# Mutating a minibinder against an ACT domain-containing protein from Planctomycetota

Target sequence: MQSCPPQTARSHEEPFALQFSIFMPNRVGQFCDLLGSLNQNDIDLLGVSVVDSTDWAVLRIIGSDPGRTREVLRRGSHDFTESEVLLVELDQSETLQLACQCLLQAEINVHFAYALTIQNHNHPVIALHVDDNTLACQILTRHDFALLGQEDLADPGKDNDK

Starting binder: DLFFEKKIDEFIEFLRKSGLLSENFESLFQKAKKGSKEFGKLVFDEFLITNQPKDPKKKEELEKEFEKVVKEVFENQ

None of these binders was made or assayed; all structures and binding effects are computed predictions.

Round 1. Phenylalanine went in place of the binder's Leu42, which lay against target Phe23, Ser53, Trp56 and Val58. Predicted affinity fell sharply, and leucine stayed. The ring kept those neighbors and also reached target Val51 and Asp52, so lost contact was not the problem; the site may be too tight for a rigid aromatic group.

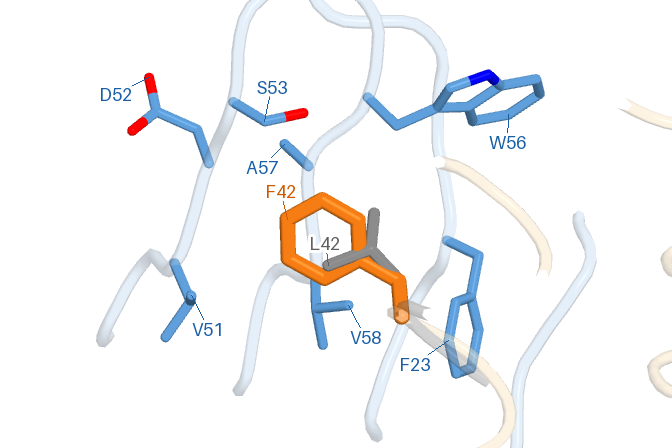
Phenylalanine in place of Leu42 near target Phe23, Ser53, Trp56 and Val58, with the old side chain gray, the new one orange and target residues blue. Throughout, dashed lines are the polar contacts of just the one model drawn; the text goes by what most predictions agree on, which may be fewer bonds.

Round 2. The binder received arginine in place of Phe39, which touched target Phe23 and Trp56, and alanine in place of Glu46, which hydrogen-bonded to target Ser21 and formed a salt bridge with Arg60. The pair was far inferior by the score and was dropped. No reliable complex emerged. Putting charge on an aromatic patch or deleting the salt bridge could each have been responsible.

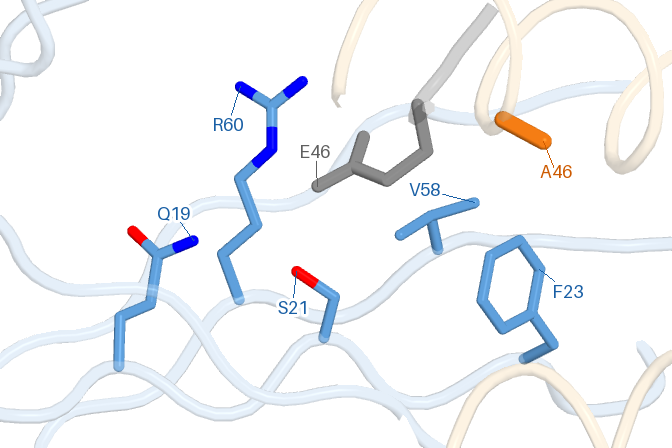
Alanine in place of Glu46, overlaid on the earlier pose, near target Ser21 and Arg60.

Round 3. Isoleucine in place of Glu38 came with histidine in place of Lys54. The glutamate had hydrogen-bonded to target Ser53 and the backbone from Thr54 to Trp56, while the lysine had touched target Asp132 and bonded to Thr134. This variant was predicted to bind worse and was discarded. Ile38 touched only Trp56, and His54 only Asp132, suggesting that the missing hydrogen bonds mattered.

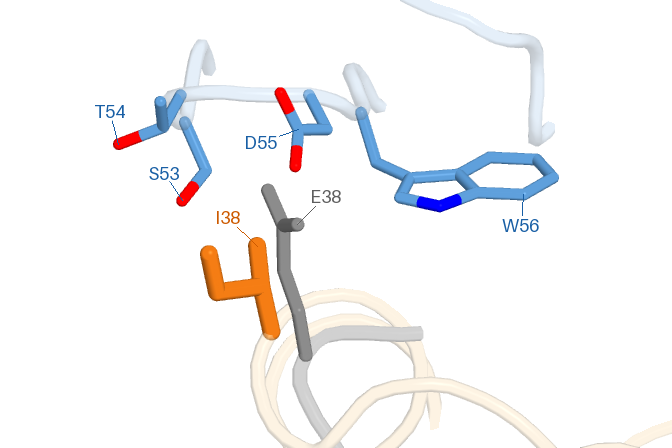
Isoleucine in place of Glu38 beside target Ser53, Thr54, Asp55 and Trp56.

Round 4. Lysine was tried alone in place of Glu38, whose hydrogen bonds held it close to the target's similarly charged Asp55. The mutation was predicted to weaken binding, so glutamate remained. Lys38 made just a hydrogen bond to target Thr54. Backbone NH groups need an acceptor, which glutamate offers and lysine cannot, and this apparently outweighed the repulsion.

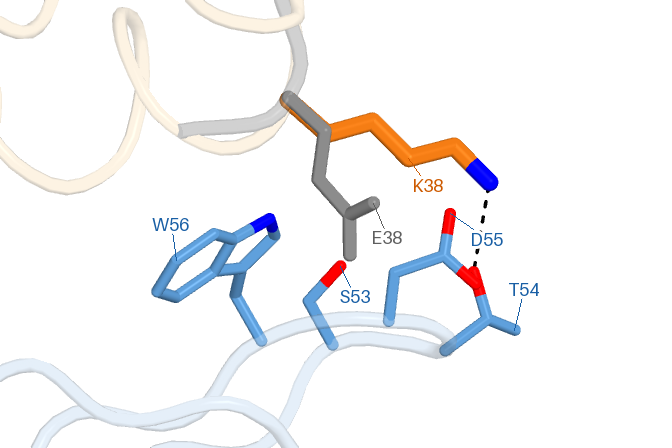
Lysine in place of Glu38 beside target Ser53, Thr54, Asp55 and Trp56.

Round 5. Three binder positions changed: glutamine in place of Glu38, isoleucine in place of Glu46 and serine in place of Lys54. The originals had bonded to the target's Ser53 loop, Ser21 and Arg60, and Thr134, respectively. The variant underperformed badly in silico and was set aside. Its placement on the target was uncertain, perhaps because several polar anchors were disturbed together.

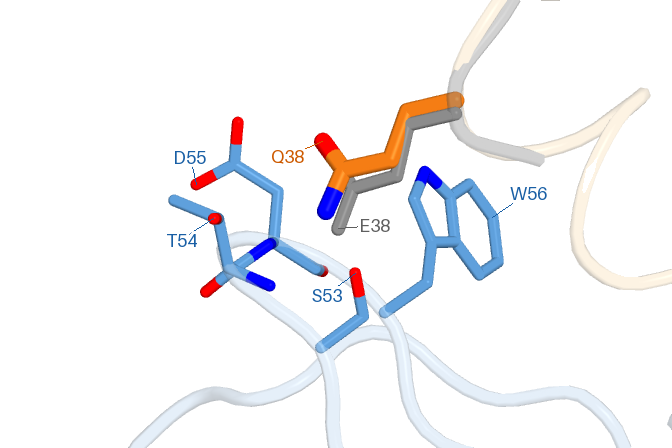
Glutamine in place of Glu38, overlaid on the earlier pose, beside target Ser53 to Trp56.

Round 6. The binder took tyrosine in place of Phe25, which rested on target Thr81, and alanine in place of Ile49, which touched target His111 and Phe112 and made a backbone hydrogen bond to His129. Predicted affinity rose, making this the running best. Tyr25 added a hydrogen bond to Thr81, and Ala49 kept both ring contacts, though the backbone bond was absent. The new hydroxyl or the reduced bulk may have helped; neither was tested alone.

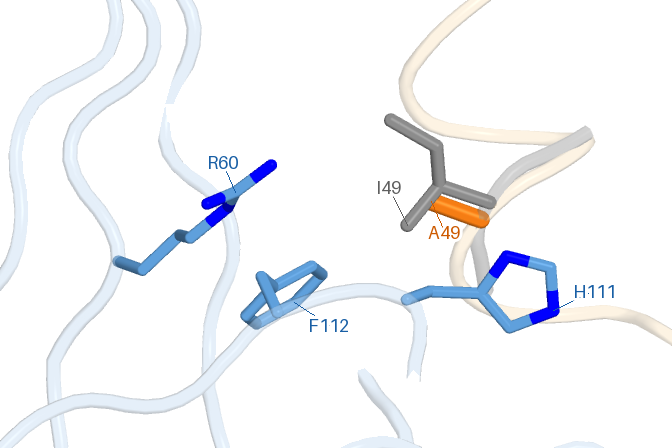
Alanine in place of Ile49 near target Arg60, His111 and Phe112.

Round 7. Tyrosine went in place of Asn24, leucine in place of Val43 and methionine in place of Glu46. These binder residues had engaged the target's Phe80 backbone, Phe23, and Ser21 and Arg60, respectively. The combination was predicted to bind much worse and was abandoned. It had no dependable pose, like both earlier variants lacking Glu46, which cast suspicion on that loss without isolating it.

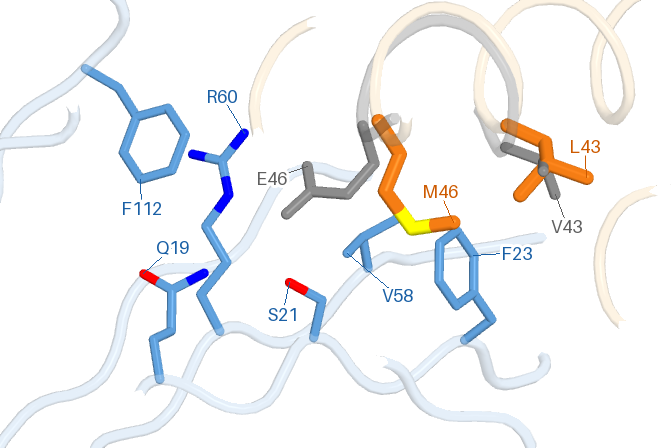
Methionine in place of Glu46 and leucine in place of Val43, overlaid on the earlier pose, near target Ser21, Phe23 and Arg60.

Round 8. Glutamate was introduced in place of the binder's Gly35, a helix residue with no stable target contact. This was predicted to strengthen binding and joined the running best. Glu35 lay against target Trp56, and the binder's Lys31 traded its packing on target Asp79 for that ring too. Covering the tryptophan probably helped, and glutamate also favors a helix more than glycine does.

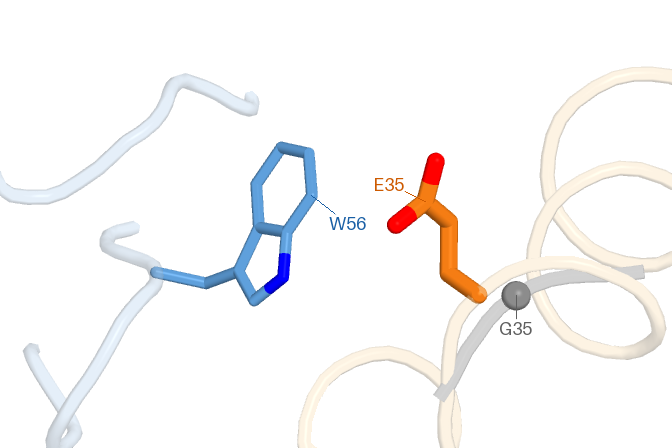
Glutamate in place of Gly35 beside target Trp56.

Round 9. Threonine went in place of Ser22, in a binder loop with no consistent hold on the target. Predicted affinity was essentially unchanged, and serine stayed. Thr22 found no lasting partner either, which probably explains the indifference.

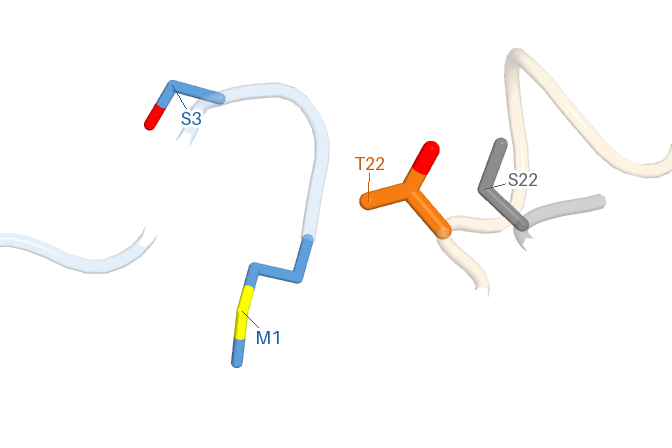
Threonine in place of Ser22, with target Met1 and Ser3.

Round 10. The mutations were aspartate in place of Glu23, arginine in place of Lys59 and lysine in place of Glu63. Of these binder residues, only Lys59 engaged the target, through a salt bridge to Asp131. The variant was level by the score and was not kept. Arg59 preserved the bridge, and the other two still made no regular contact.

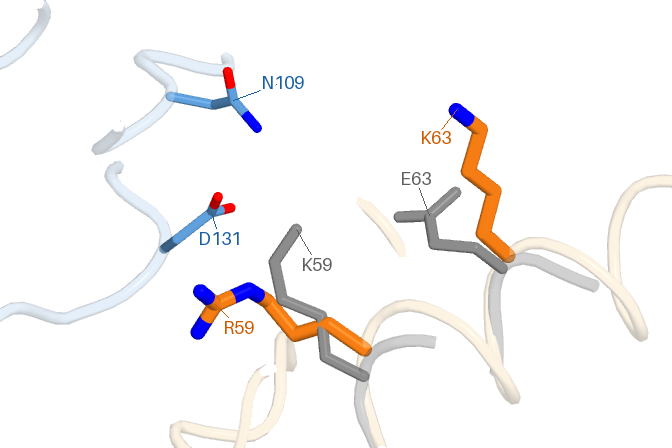
Arginine in place of Lys59 and lysine in place of Glu63, with target Asn109 and Asp131.

Round 11. Arginine in place of Lys59, the partner of target Asp131, was then tried alone. It performed about equally in silico, leaving the running best as it was. The salt bridge persisted, suggesting that either positive side chain serves. The backbone bond from the binder's Ala49 to target His129, which had reappeared in the running best, was lost without evident cost.

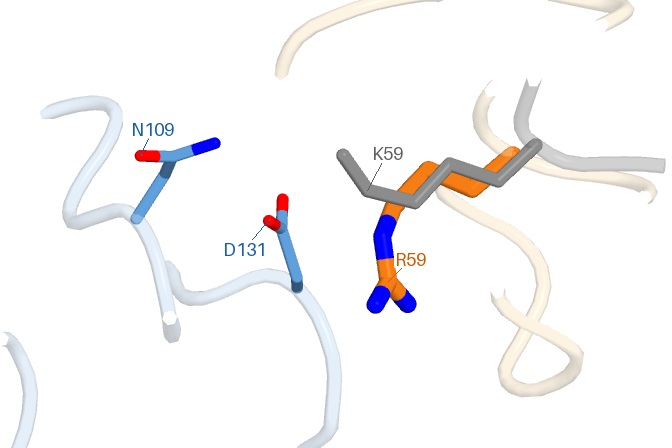
Arginine in place of Lys59 near target Asn109 and Asp131.

Round 12. The binder received lysine in place of Ala49, glutamine in place of Lys58 and tryptophan in place of Lys59. Ala49 had sat on target His111 and Phe112, Lys58 had lacked a steady partner, and Lys59 had paired with target Asp131. Predicted affinity fell, and all three were rejected. Lys49 brought positive charge near target Arg60, while Trp59 gave up the salt bridge; either could have outweighed the few contacts gained elsewhere.

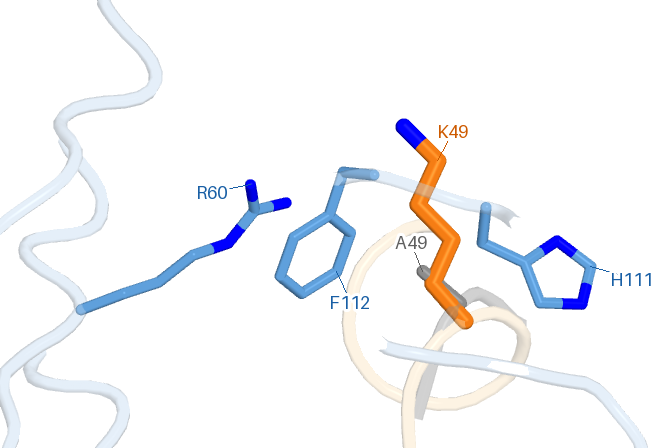
Lysine in place of Ala49 near target Arg60, His111 and Phe112.

Round 13. Alanine in place of Leu15 was combined with tyrosine in place of Leu48 and arginine in place of Lys59. In the binder, Leu15 had no stable target contact, Leu48 grazed target His111, and Lys59 bridged to target Asp131. The trio was superior by the score and became the running best. Tyr48 settled against His111, Arg59 kept the bridge, and Ala15 stayed out of contact. Since arginine alone had been neutral, the tyrosine was a plausible contributor, though an indirect effect of Ala15 could not be excluded.

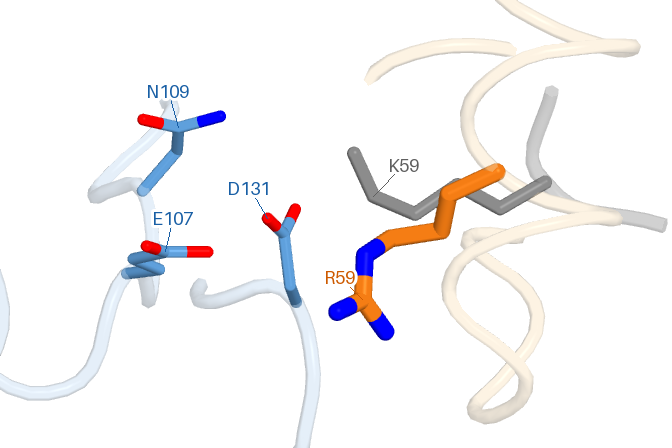
Arginine in place of Lys59 near target Glu107, Asn109 and Asp131.

Round 14. Proline went in place of the binder's Val43, which touched target Phe23, and glutamine in place of Tyr48, which leaned on target His111. These mutations were predicted to weaken binding greatly and were dropped. The binder shifted, Gln48 only brushed His111, and its Glu35 and Glu38 lost contacts around the target's Ser53 loop. Pro43 still reached Phe23, but may have distorted the helix that carries much of the interface.

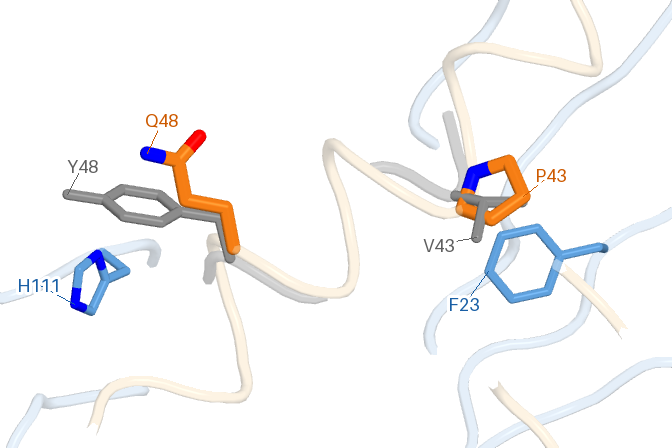
Proline in place of Val43 and glutamine in place of Tyr48, with target Phe23 and His111.

Round 15. The binder took glutamine in place of Asn24, tyrosine in place of Leu42 and serine in place of Val43. The originals had contacted the target's Phe80 backbone, Trp56 to Val58, and Phe23, respectively. This variant was predicted to bind far worse and was discarded. Gln24 bonded to target Glu82 and Tyr42 to target Asp52 and Ser53, but Ser43 scarcely reached Phe23. As in round 1, a ring at position 42 may have crowded the site, although the other mutations could have shared the blame.

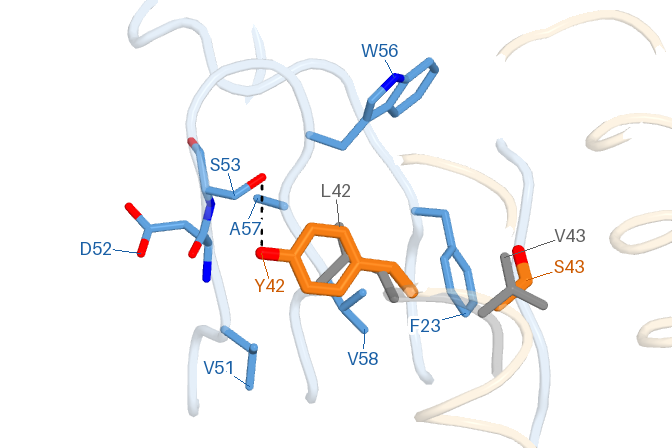
Tyrosine in place of Leu42 and serine in place of Val43, near target Phe23, Asp52, Ser53 and Trp56.

Round 16. Isoleucine in place of Leu28, which touched target Phe23 and Asp79, came with glutamine in place of Lys54, which bonded to target Thr134. Predicted affinity held about steady, and neither was adopted. Ile28 added contact with target Phe80, while Gln54 only skimmed Asp132 and Thr134. Both changes may have been minor, or they may have offset each other.

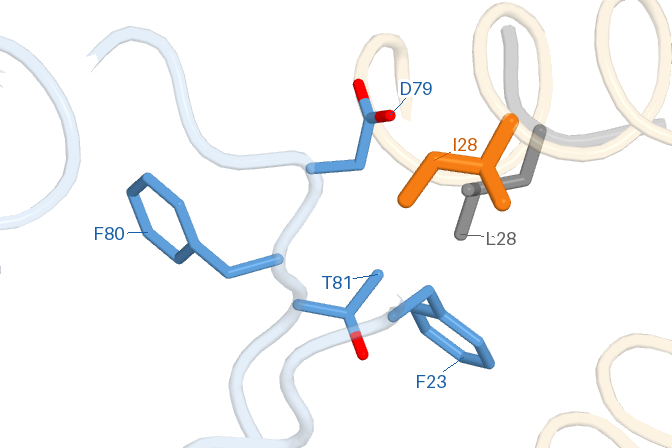
Isoleucine in place of Leu28 near target Phe23, Asp79, Phe80 and Thr81.

Round 17. The binder received threonine in place of Ser22 and lysine in place of Pro56, neither of which had regularly touched the target. The variant was predicted to bind about as well, so the running best stood. Lys56 formed a salt bridge with target Glu107, but such pairs at an interface's edge often gain little over contact with water.

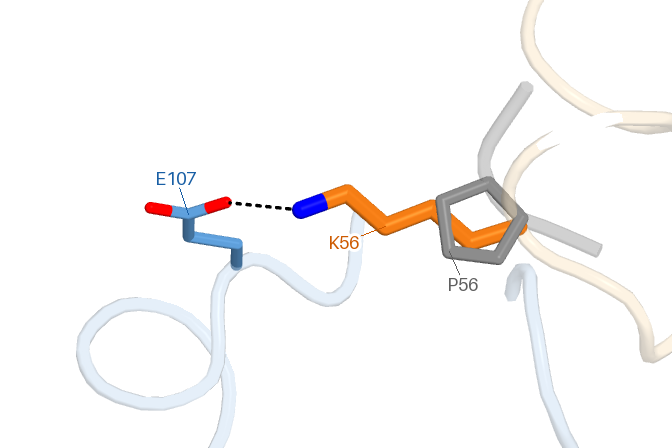
Lysine in place of Pro56 beside target Glu107.

The best design overall came from round 13 and carried Ala15, Tyr25, Glu35, Tyr48, Ala49 and Arg59. It was far superior to the start by the score, with a confidently modelled interface.

Final binder: DLFFEKKIDEFIEFARKSGLLSENYESLFQKAKKESKEFGKLVFDEFYATNQPKDPKKREELEKEFEKVVKEVFENQ

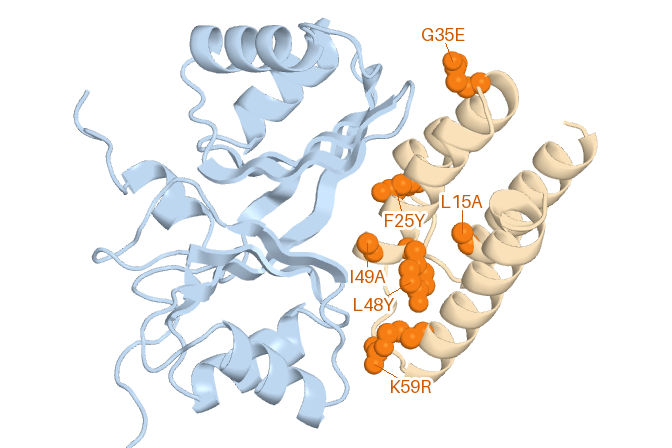
The final complex, with the target pale blue, the binder pale orange and the mutated side chains as orange spheres.

For this target, the predictions favored a hydrophobic center, with binder Leu28, Phe39, Leu42 and Val43 covering target Phe23, Trp56 and Val58. Around it they favored charged anchors: Glu38 accepting hydrogen bonds from the target's Ser53 loop, Glu46 pairing with target Ser21 and Arg60, and lysine or arginine at 59 facing target Asp131. Glu35 against target Trp56 was the only gain traced to a single mutation. Tyr25 on target Thr81, and Tyr48 and a small Ala49 by target His111, were favored as parts of combinations.

The predictions argued against phenylalanine at binder position 42 and lysine at 38. Less directly, since other mutations came along, they disfavored removing Glu46, tyrosine at 42, isoleucine at 38, proline or serine at 43, and positive charge at 39 or 49. Extra contacts alone did not reliably raise predicted affinity.